Engineer: The starting design is a nanobody against a DUF6966 domain-containing protein from Williamsia.

Target: MSDAGDGVDIPEHLLGLLQGFELALETAGENFWARRIGEIRAAIAVGDPYAVQRLFTSFGGSGSLNDLQLEGDVRRMSSEIYLIAKETWHQIRHAN

Nanobody: EVQLQASGGGLVQAGGSLRLSCAASGSIRSITGMAWYRQSPGKERELVAKSFSRFTLYADSVKGRFTISNDAAKNTVDLQMNSLKPEDTAVYYCNANVLRRVGGPYEIENVWGQGTQVTVSS

In silico complex, binder last:
Amino acid sequence: MSDAGDGVDIPEHLLGLLQGFELALETAGENFWARRIGEIRAAIAVGDPYAVQRLFTSFGGSGSLNDLQLEGDVRRMSSEIYLIAKETWHQIRHAN
Amino acid sequence: EVQLQASGGGLVQAGGSLRLSCAASGSIRSITGMAWYRQSPGKERELVAKSFSRFTLYADSVKGRFTISNDAAKNTVDLQMNSLKPEDTAVYYCNANVLRRVGGPYEIENVWGQGTQVTVSS
Repeated sequence: MSDAGDGVDIPEHLLGLLQGFELALETAGENFWARRIGEIRAAIAVGDPYAVQRLFTSFGGSGSLNDLQLEGDVRRMSSEIYLIAKETWHQIRHAN
Repeated sequence: EVQLQASGGGLVQAGGSLRLSCAASGSIRSITGMAWYRQSPGKERELVAKSFSRFTLYADSVKGRFTISNDAAKNTVDLQMNSLKPEDTAVYYCNANVLRRVGGPYEIENVWGQGTQVTVSS
């Protein structure tokens, strides 16, 4: 049942995934993206509705996450986060 | 509230193995990930291995030698350490990420267990 002050629910697992992905990026030496993902995670955690949009758009365009040559589990993490961000942002845009 | 209890450290010769165990208790449904970190004297605490969702993550220095695993029935996360080297000598810390929700905003809290010494002699 939704809360009285509801909007689009942020999937709780997204925050855990982002924290793990942040650490994976640090381990891979991708410090710029690790910092940016951490900032986006923090904004999502405090309810910034546009932080999910910023996450989703981080996967498009030149200089985006897609330009990184991520491998193995880190690449799979990135793909899962993209799909969750895409769906969550779509829901946020259509909440009302 | 989440509490962590780490065990399994000790002294071992190079090439040997140890298994560390971390038992979580309390509000364990709030845990989003568990990890092992280590700290050598004069250095910053560093990640060794992390388990979250269906993913695992390892420091490059331990890949292929260490394995992190979960036992949901016992609420434990273990670190199997094989082919140990003197460079692996450190205090090892278990860590849990705990998701907290107060009204609307979420916070992720880091909970730490006590350190357990691992000493690898040549």

How does it sit?

Analyst: It lies across the target's helices. In CDR2, Lys50, Phe52, Phe55 and Leu57 cover a patch around target Leu17, Gly20, Leu23 and Met77. In CDR3, Tyr106 and Ile108 meet at target Leu15. Numbering is sequential along each chain, without an antibody scheme. All structures and outcomes here are computed predictions, unverified by measurement.

Engineer: Take the binder substitutions p.Phe52Asp + p.Thr56His + p.Asn110Leu. Phe52 contacts target Leu17, Gly20 and Met77, Thr56 grazes target Asp73 and Met77, and Asn110 has no steady partner. Is this predicted to mature affinity?

Analyst: No, predicted affinity erodes sharply, and no reliable binding mode emerges. Placing a charge against hydrophobic residues may be costly, but this trial cannot separate the substitutions.

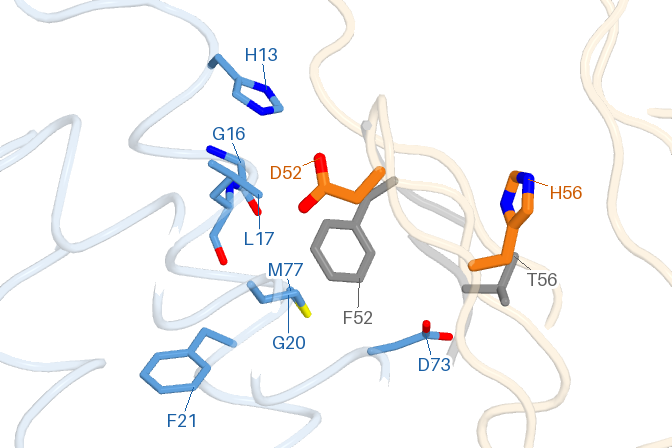
Binder p.Phe52Asp + p.Thr56His near target Leu17, Asp73 and Met77, with old side chains gray, new ones orange and target residues blue. In every panel, a dashed line is a polar contact in that particular model; the description keeps to bonds found in a majority of the models.

Engineer: Binder Ile108 rests against target Leu15 and Gln19. Does p.Ile108Tyr leave modelled binding unchanged?

Analyst: No, modelled binding goes up, and this becomes the parent sequence, the base for further substitutions. Tyr108 keeps those contacts, reaches target Arg41 and Ala45, and hydrogen-bonds to the target's Leu15 backbone. Both ring and hydroxyl probably help.

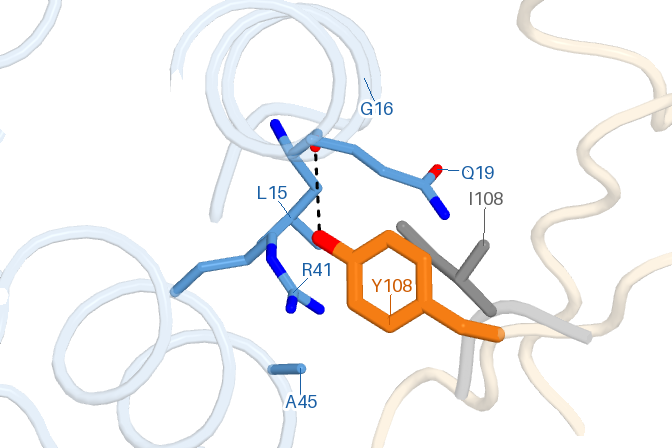
Binder p.Ile108Tyr beside target Leu15, Gln19, Arg41 and Ala45.

Engineer: Assume p.Phe52Tyr + p.Arg54Glu + p.Leu57Phe is introduced. Phe52 covers target Leu17, Arg54 forms a salt bridge with target Glu80, and Leu57 touches target Leu23 and Ala24. Is binding predicted to drop?

Analyst: Yes, it is predicted to drop steeply. The nanobody has no dependable placement, so contacts cannot identify the cause.

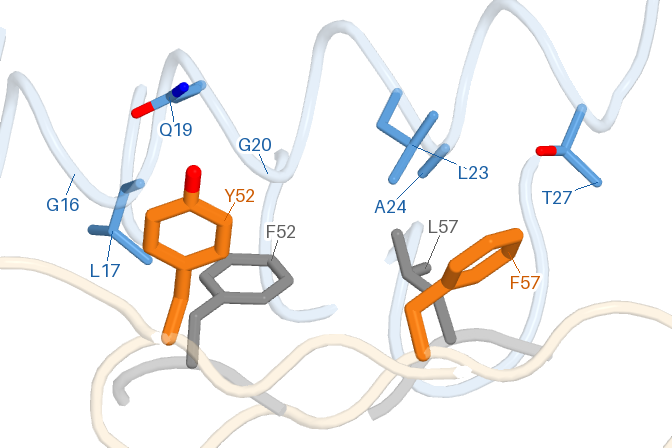
Binder p.Phe52Tyr + p.Leu57Phe with target Leu17, Gly20, Leu23 and Ala24.

Engineer: Would p.Leu57Phe alone, changing that contact with target Leu23 and Ala24, be expected to bind better or worse than the parent sequence?

Analyst: Far worse in the prediction, with no settled pose. The larger, rigid ring may not fit alongside the present CDR2 neighbours.

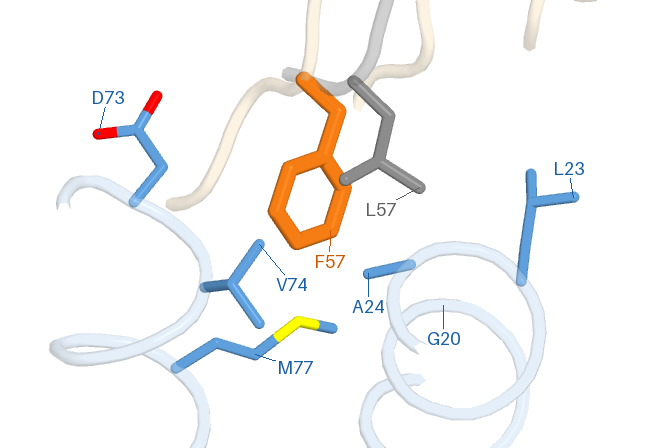
Binder p.Leu57Phe near target Leu23, Ala24 and Met77.

Engineer: Is p.Ser53Trp + p.Phe55Asn + p.Asn97Ser a predicted upgrade? Ser53 brushes target His13 and Leu17, Phe55 lies against target Leu17, Asp73, Arg76, Met77 and Glu80, and Asn97 meets target Gln19.

Analyst: No, it is a large predicted downgrade, without a credible complex. Losing the broadly engaged Phe55 ring is one plausible cause.

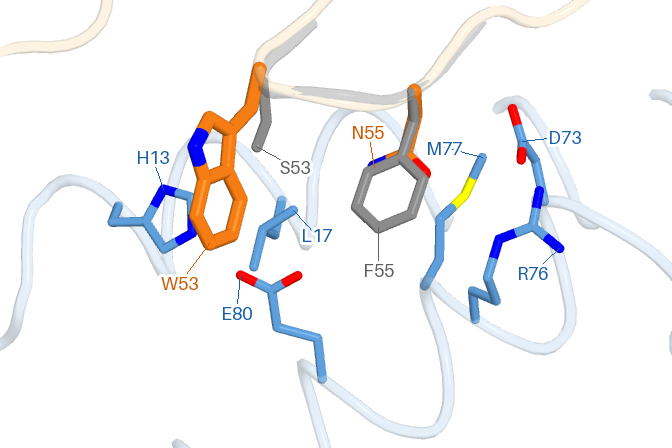
Binder p.Ser53Trp + p.Phe55Asn, overlaid on the earlier pose, with target His13, Leu17 and Met77.

Engineer: True or false: with p.Phe52Tyr alone, altering the ring on target Leu17, Gly20 and Met77, predicted binding falls below the parent sequence's.

Analyst: True, it is predicted to bind much less well, and its placement is uncertain. In this parent sequence, the added hydroxyl may lack room or a partner.

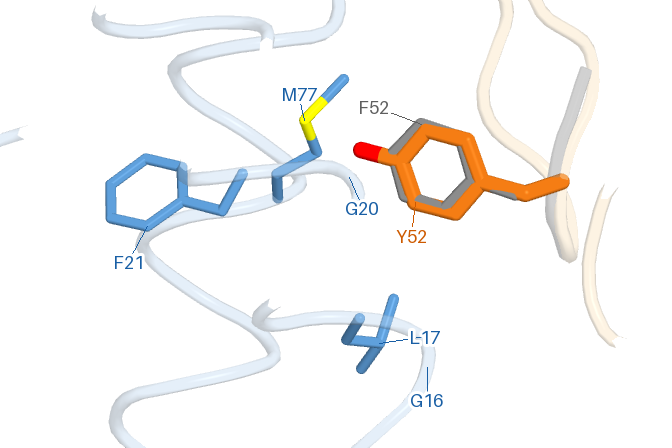
Binder p.Phe52Tyr, overlaid on the earlier pose, with target Leu17, Gly20 and Met77.

Engineer: Binder Pro105 touches target Val46. Would p.Pro105Ile count as affinity-maturing in the model?

Analyst: No, computed affinity stays about flat, so proline stays. Isoleucine touches the same valine, apparently trading one modest hydrophobic contact for another.

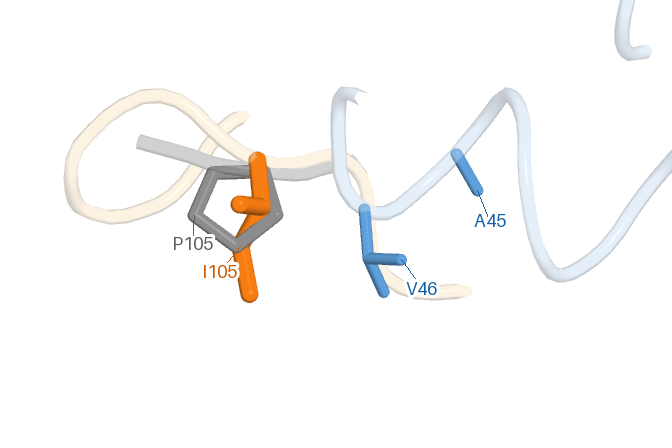
Binder p.Pro105Ile beside target Ala45 and Val46.

Engineer: Does p.Phe52Gln + p.Asn97Gly leave predicted binding unchanged? It replaces the ring on target Leu17 and Met77 and the side chain against target Gln19.

Analyst: No, predicted binding falls a long way, with no trustworthy pose. Lost aromatic packing or a more flexible CDR3 could contribute.

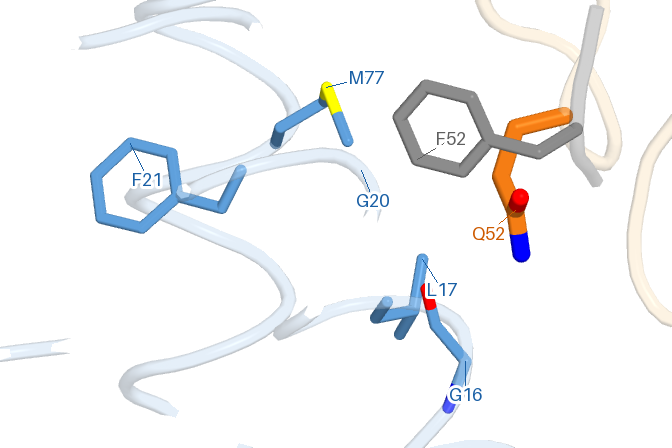
Binder p.Phe52Gln near target Leu17, Gly20 and Met77.

Engineer: Assume p.Arg54Glu alone reverses the charge paired with target Glu80. Is binding predicted to drop?

Analyst: No, it is predicted to stay about level, and the parent sequence stands. Glu54 sits near the like-charged target Glu80, so the contacts don't explain this tolerance. Perhaps water screens the pair.

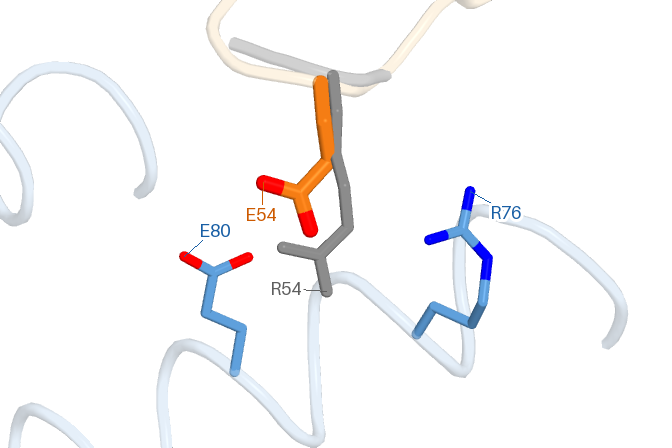
Binder p.Arg54Glu beside target Arg76 and Glu80.

Engineer: Binder Lys50 now only skims target Gly20 and Leu23. Binder Tyr106 contacts target Glu12, Leu15 and Ala45, and hydrogen-bonds to the target backbone at Ile10 and Ala45. Is p.Lys50Ser + p.Tyr106Glu expected to bind better or worse?

Analyst: Much worse than the parent sequence, by prediction, and no clear docking remains. Replacing a ring with an acid beside target Glu12 may be partly responsible.

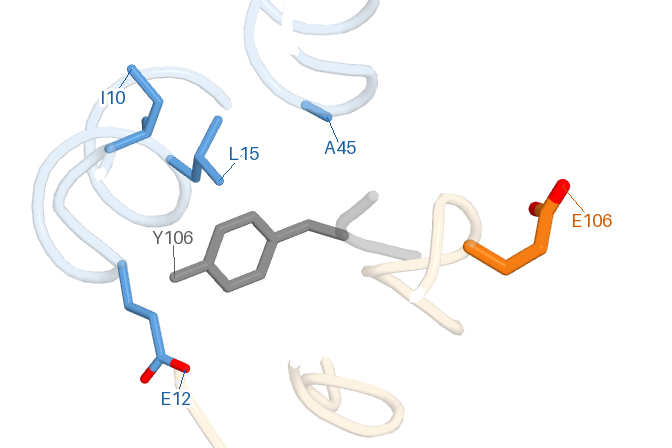
Binder p.Tyr106Glu, overlaid on the earlier pose, with target Ile10, Glu12, Leu15 and Ala45.

Engineer: Is p.Asn97Asp + p.Tyr106Leu + p.Tyr108Ile a modelled upgrade? Asn97 touches target Gln19, while both tyrosines cover target Leu15 and Ala45.

Analyst: No, it is a major modelled downgrade. Asp97 keeps its contact, but Leu106 loses target Ile10 and Glu12, and Ile108 loses target Arg41, Ala45 and the hydrogen bond to Leu15. The aliphatic replacements probably lack the necessary reach and polar tips.

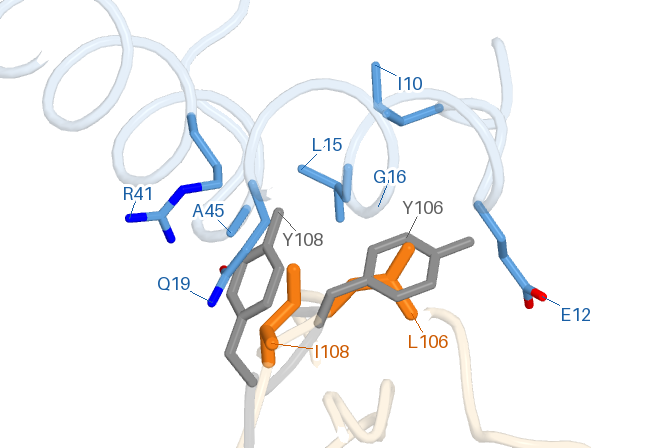
Binder p.Tyr106Leu + p.Tyr108Ile with target Glu12, Leu15, Arg41 and Ala45.

Engineer: True or false: p.Phe52Glu, replacing the ring against target Leu17, Gly20 and Met77, weakens predicted binding.

Analyst: True, predicted binding is far weaker, with no convincing pose. A carboxylate is costly to strip of water, and this nonpolar patch likely offers little in return.

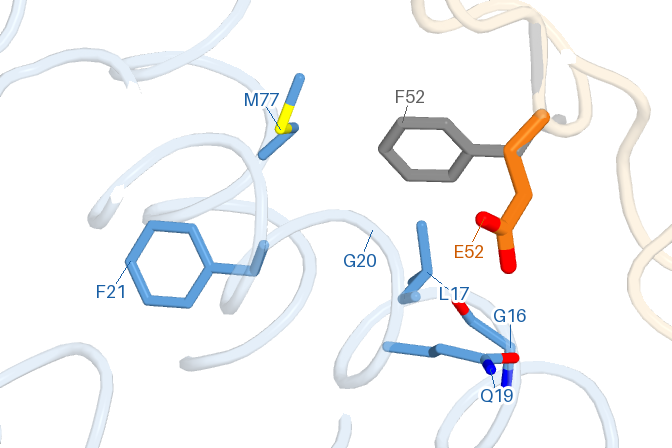
Binder p.Phe52Glu, overlaid on the earlier pose, with target Leu17, Gly20 and Met77.

Engineer: Would p.Lys50Tyr + p.Arg54Glu be expected to mature affinity? Lys50 grazes target Gly20 and Leu23, and Arg54 pairs with target Glu80.

Analyst: Yes, predicted affinity matures, and both enter the parent sequence. Tyr50 settles onto target Gly20 and Leu23, while binder Phe52 shifts from target Gly20 and Met77 to His13 and Gly16. Glu54 still faces a like charge and is neutral in effect alone, so Tyr50 probably supplies the gain. Glycine leaves a flat spot on a helix that a ring can cover.

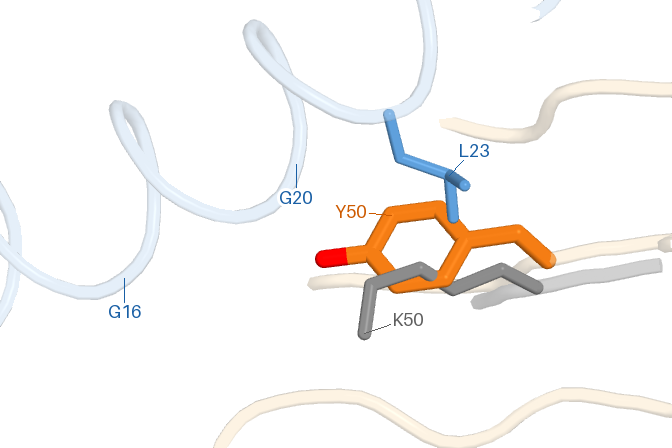
Binder p.Lys50Tyr beside target Gly16, Gly20 and Leu23.

Engineer: Does p.Asn97Ser + p.Tyr106Ile + p.Tyr108Ser leave computed binding unchanged? Asn97 meets target Gln19, Tyr106 now hydrogen-bonds to target Glu12, and Tyr108 spans target Leu15, Gln19 and Arg41.

Analyst: No, computed binding goes down. Ser97 gains a hydrogen bond to target Gln19, but Ile106 loses target Glu12 and Ser108 merely brushes target Arg41. The losses seem to outweigh the gain.

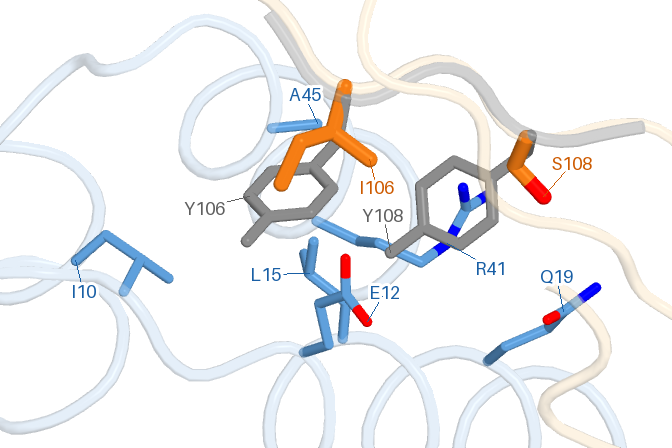
Binder p.Tyr106Ile + p.Tyr108Ser with target Glu12, Leu15, Gln19 and Arg41.

Engineer: Assume p.Tyr50Lys + p.Tyr106Leu + p.Tyr108Ile, removing rings from target Gly20 and Leu23 and from around target Leu15. Is binding predicted to drop?

Analyst: Yes, the predicted drop is large. Lys50 hardly makes contact, binder Phe52 slips back, and the hydrogen bonds to target Glu12 and Leu15 vanish. Both patches probably suffer.

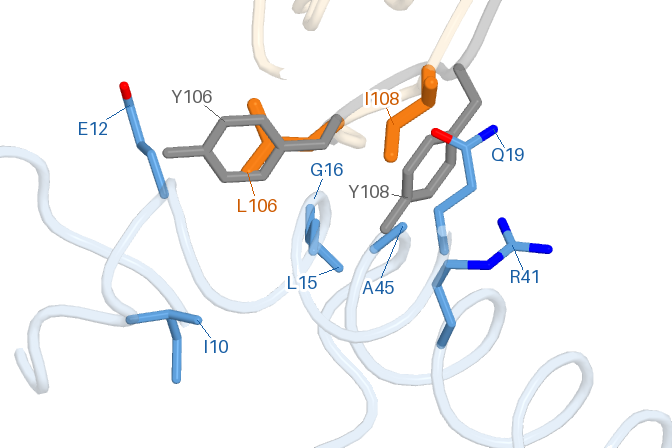
Binder p.Tyr106Leu + p.Tyr108Ile near target Glu12, Leu15, Gln19 and Arg41.

Engineer: Would p.Pro105Val, at the contact with target Val46, be expected to bind better or worse than the parent sequence?

Analyst: Neither; the prediction is about the same, and proline is retained. Valine keeps that contact, as isoleucine does, suggesting a tolerant position.

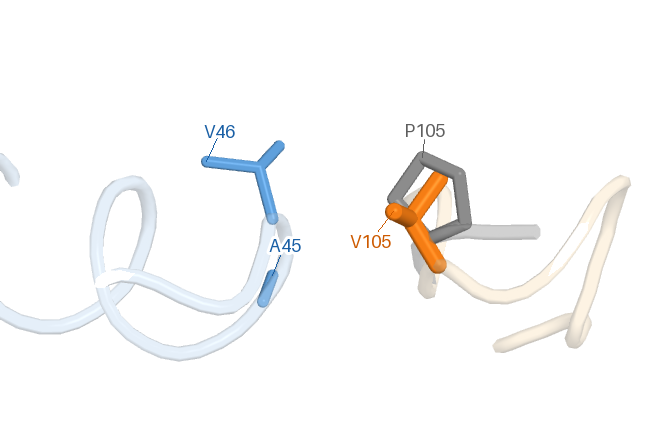
Binder p.Pro105Val beside target Ala45 and Val46.

Engineer: Is p.Phe55Leu + p.Tyr106Arg + p.Tyr108Ala a predicted upgrade? Phe55 contacts target Leu17, Asp73, Arg76 and Met77, and the tyrosines flank target Leu15.

Analyst: No, it is a severe predicted downgrade. Leu55 keeps only target Leu17 and Met77. Arg106 forms a salt bridge with target Glu12 but loses target Leu15 and Ala45, and Ala108 scarcely reaches target Arg41. Neither that bridge nor a new hydrogen bond from binder Tyr50 to the target's Gly16 backbone appears to repay the lost packing.

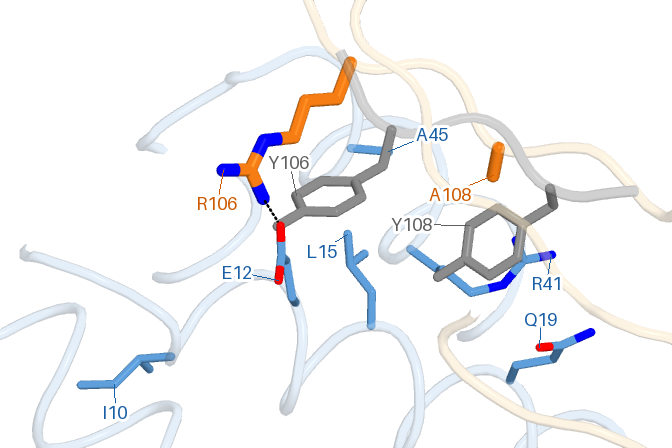
Binder p.Tyr106Arg + p.Tyr108Ala with target Glu12, Leu15, Arg41 and Ala45.

Engineer: Binder Phe52 touches target His13, Gly16 and Leu17, Phe55 spans target Leu17 and the helix bearing Met77, and Leu57 meets target Leu23 and Ala24. True or false: p.Phe52Tyr + p.Phe55Tyr + p.Leu57Phe lowers predicted binding.

Analyst: False; it is predicted to bind better and becomes the parent sequence. Tyr52 hydrogen-bonds to the side chain and backbone of target His13, and Tyr55 to target Glu80. Phe57 adds target Gly20, Val74 and Met77, and binder framework Leu47 reaches target Thr27.

Both p.Phe52Tyr and p.Leu57Phe fare badly alone in the Lys50 background. The shift of residue 52 that accompanies Tyr50 may give its hydroxyl a partner and free room for Phe57, though no trial isolates this or the contribution of Tyr55.

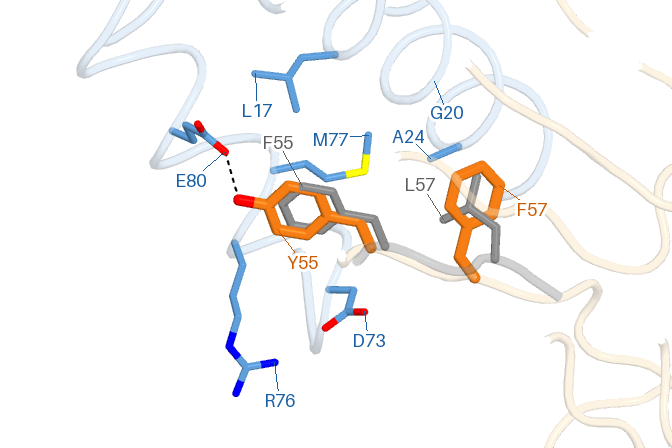
Binder p.Phe55Tyr + p.Leu57Phe with target Leu17, Gly20, Met77 and Glu80.

Engineer: Which design is best overall?

Analyst: That one, predicted to bind far better than the start. It carries p.Lys50Tyr + p.Phe52Tyr + p.Arg54Glu + p.Phe55Tyr + p.Leu57Phe + p.Ile108Tyr.

Final sequence: EVQLQASGGGLVQAGGSLRLSCAASGSIRSITGMAWYRQSPGKERELVAYSYSEYTFYADSVKGRFTISNDAAKNTVDLQMNSLKPEDTAVYYCNANVLRRVGGPYEYENVWGQGTQVTVSS

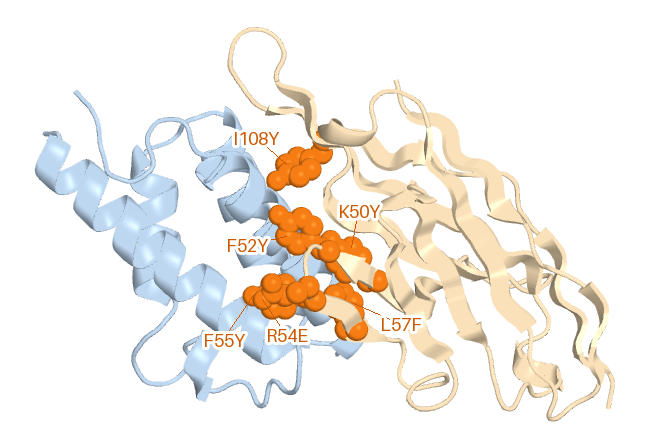
The final complex, with the target pale blue, the binder pale orange and side chains that differ from the start as orange spheres.

Engineer: What does this target want from a binder?

Analyst: The predictions favor aromatic rings over its helices, with hydroxyls where polar partners are within reach. In CDR2, that means Tyr50 over target Gly20 and Leu23, together with Tyr52, Tyr55 and Phe57 across the surface around target Leu17 and Met77. In CDR3, they favor Tyr106 and Tyr108 around target Leu15, each combining packing with hydrogen bonding. Binder position 54 accepts arginine or glutamate, and 105 accepts proline, valine or isoleucine.

They disfavor acidic or other nonaromatic polar residues at binder position 52, and combinations that strip rings from 55, 106 or 108, even for a new salt bridge. They also disfavor adding Tyr52 or Phe57 to the original CDR2: these residues appear to pay off only with suitable neighbours.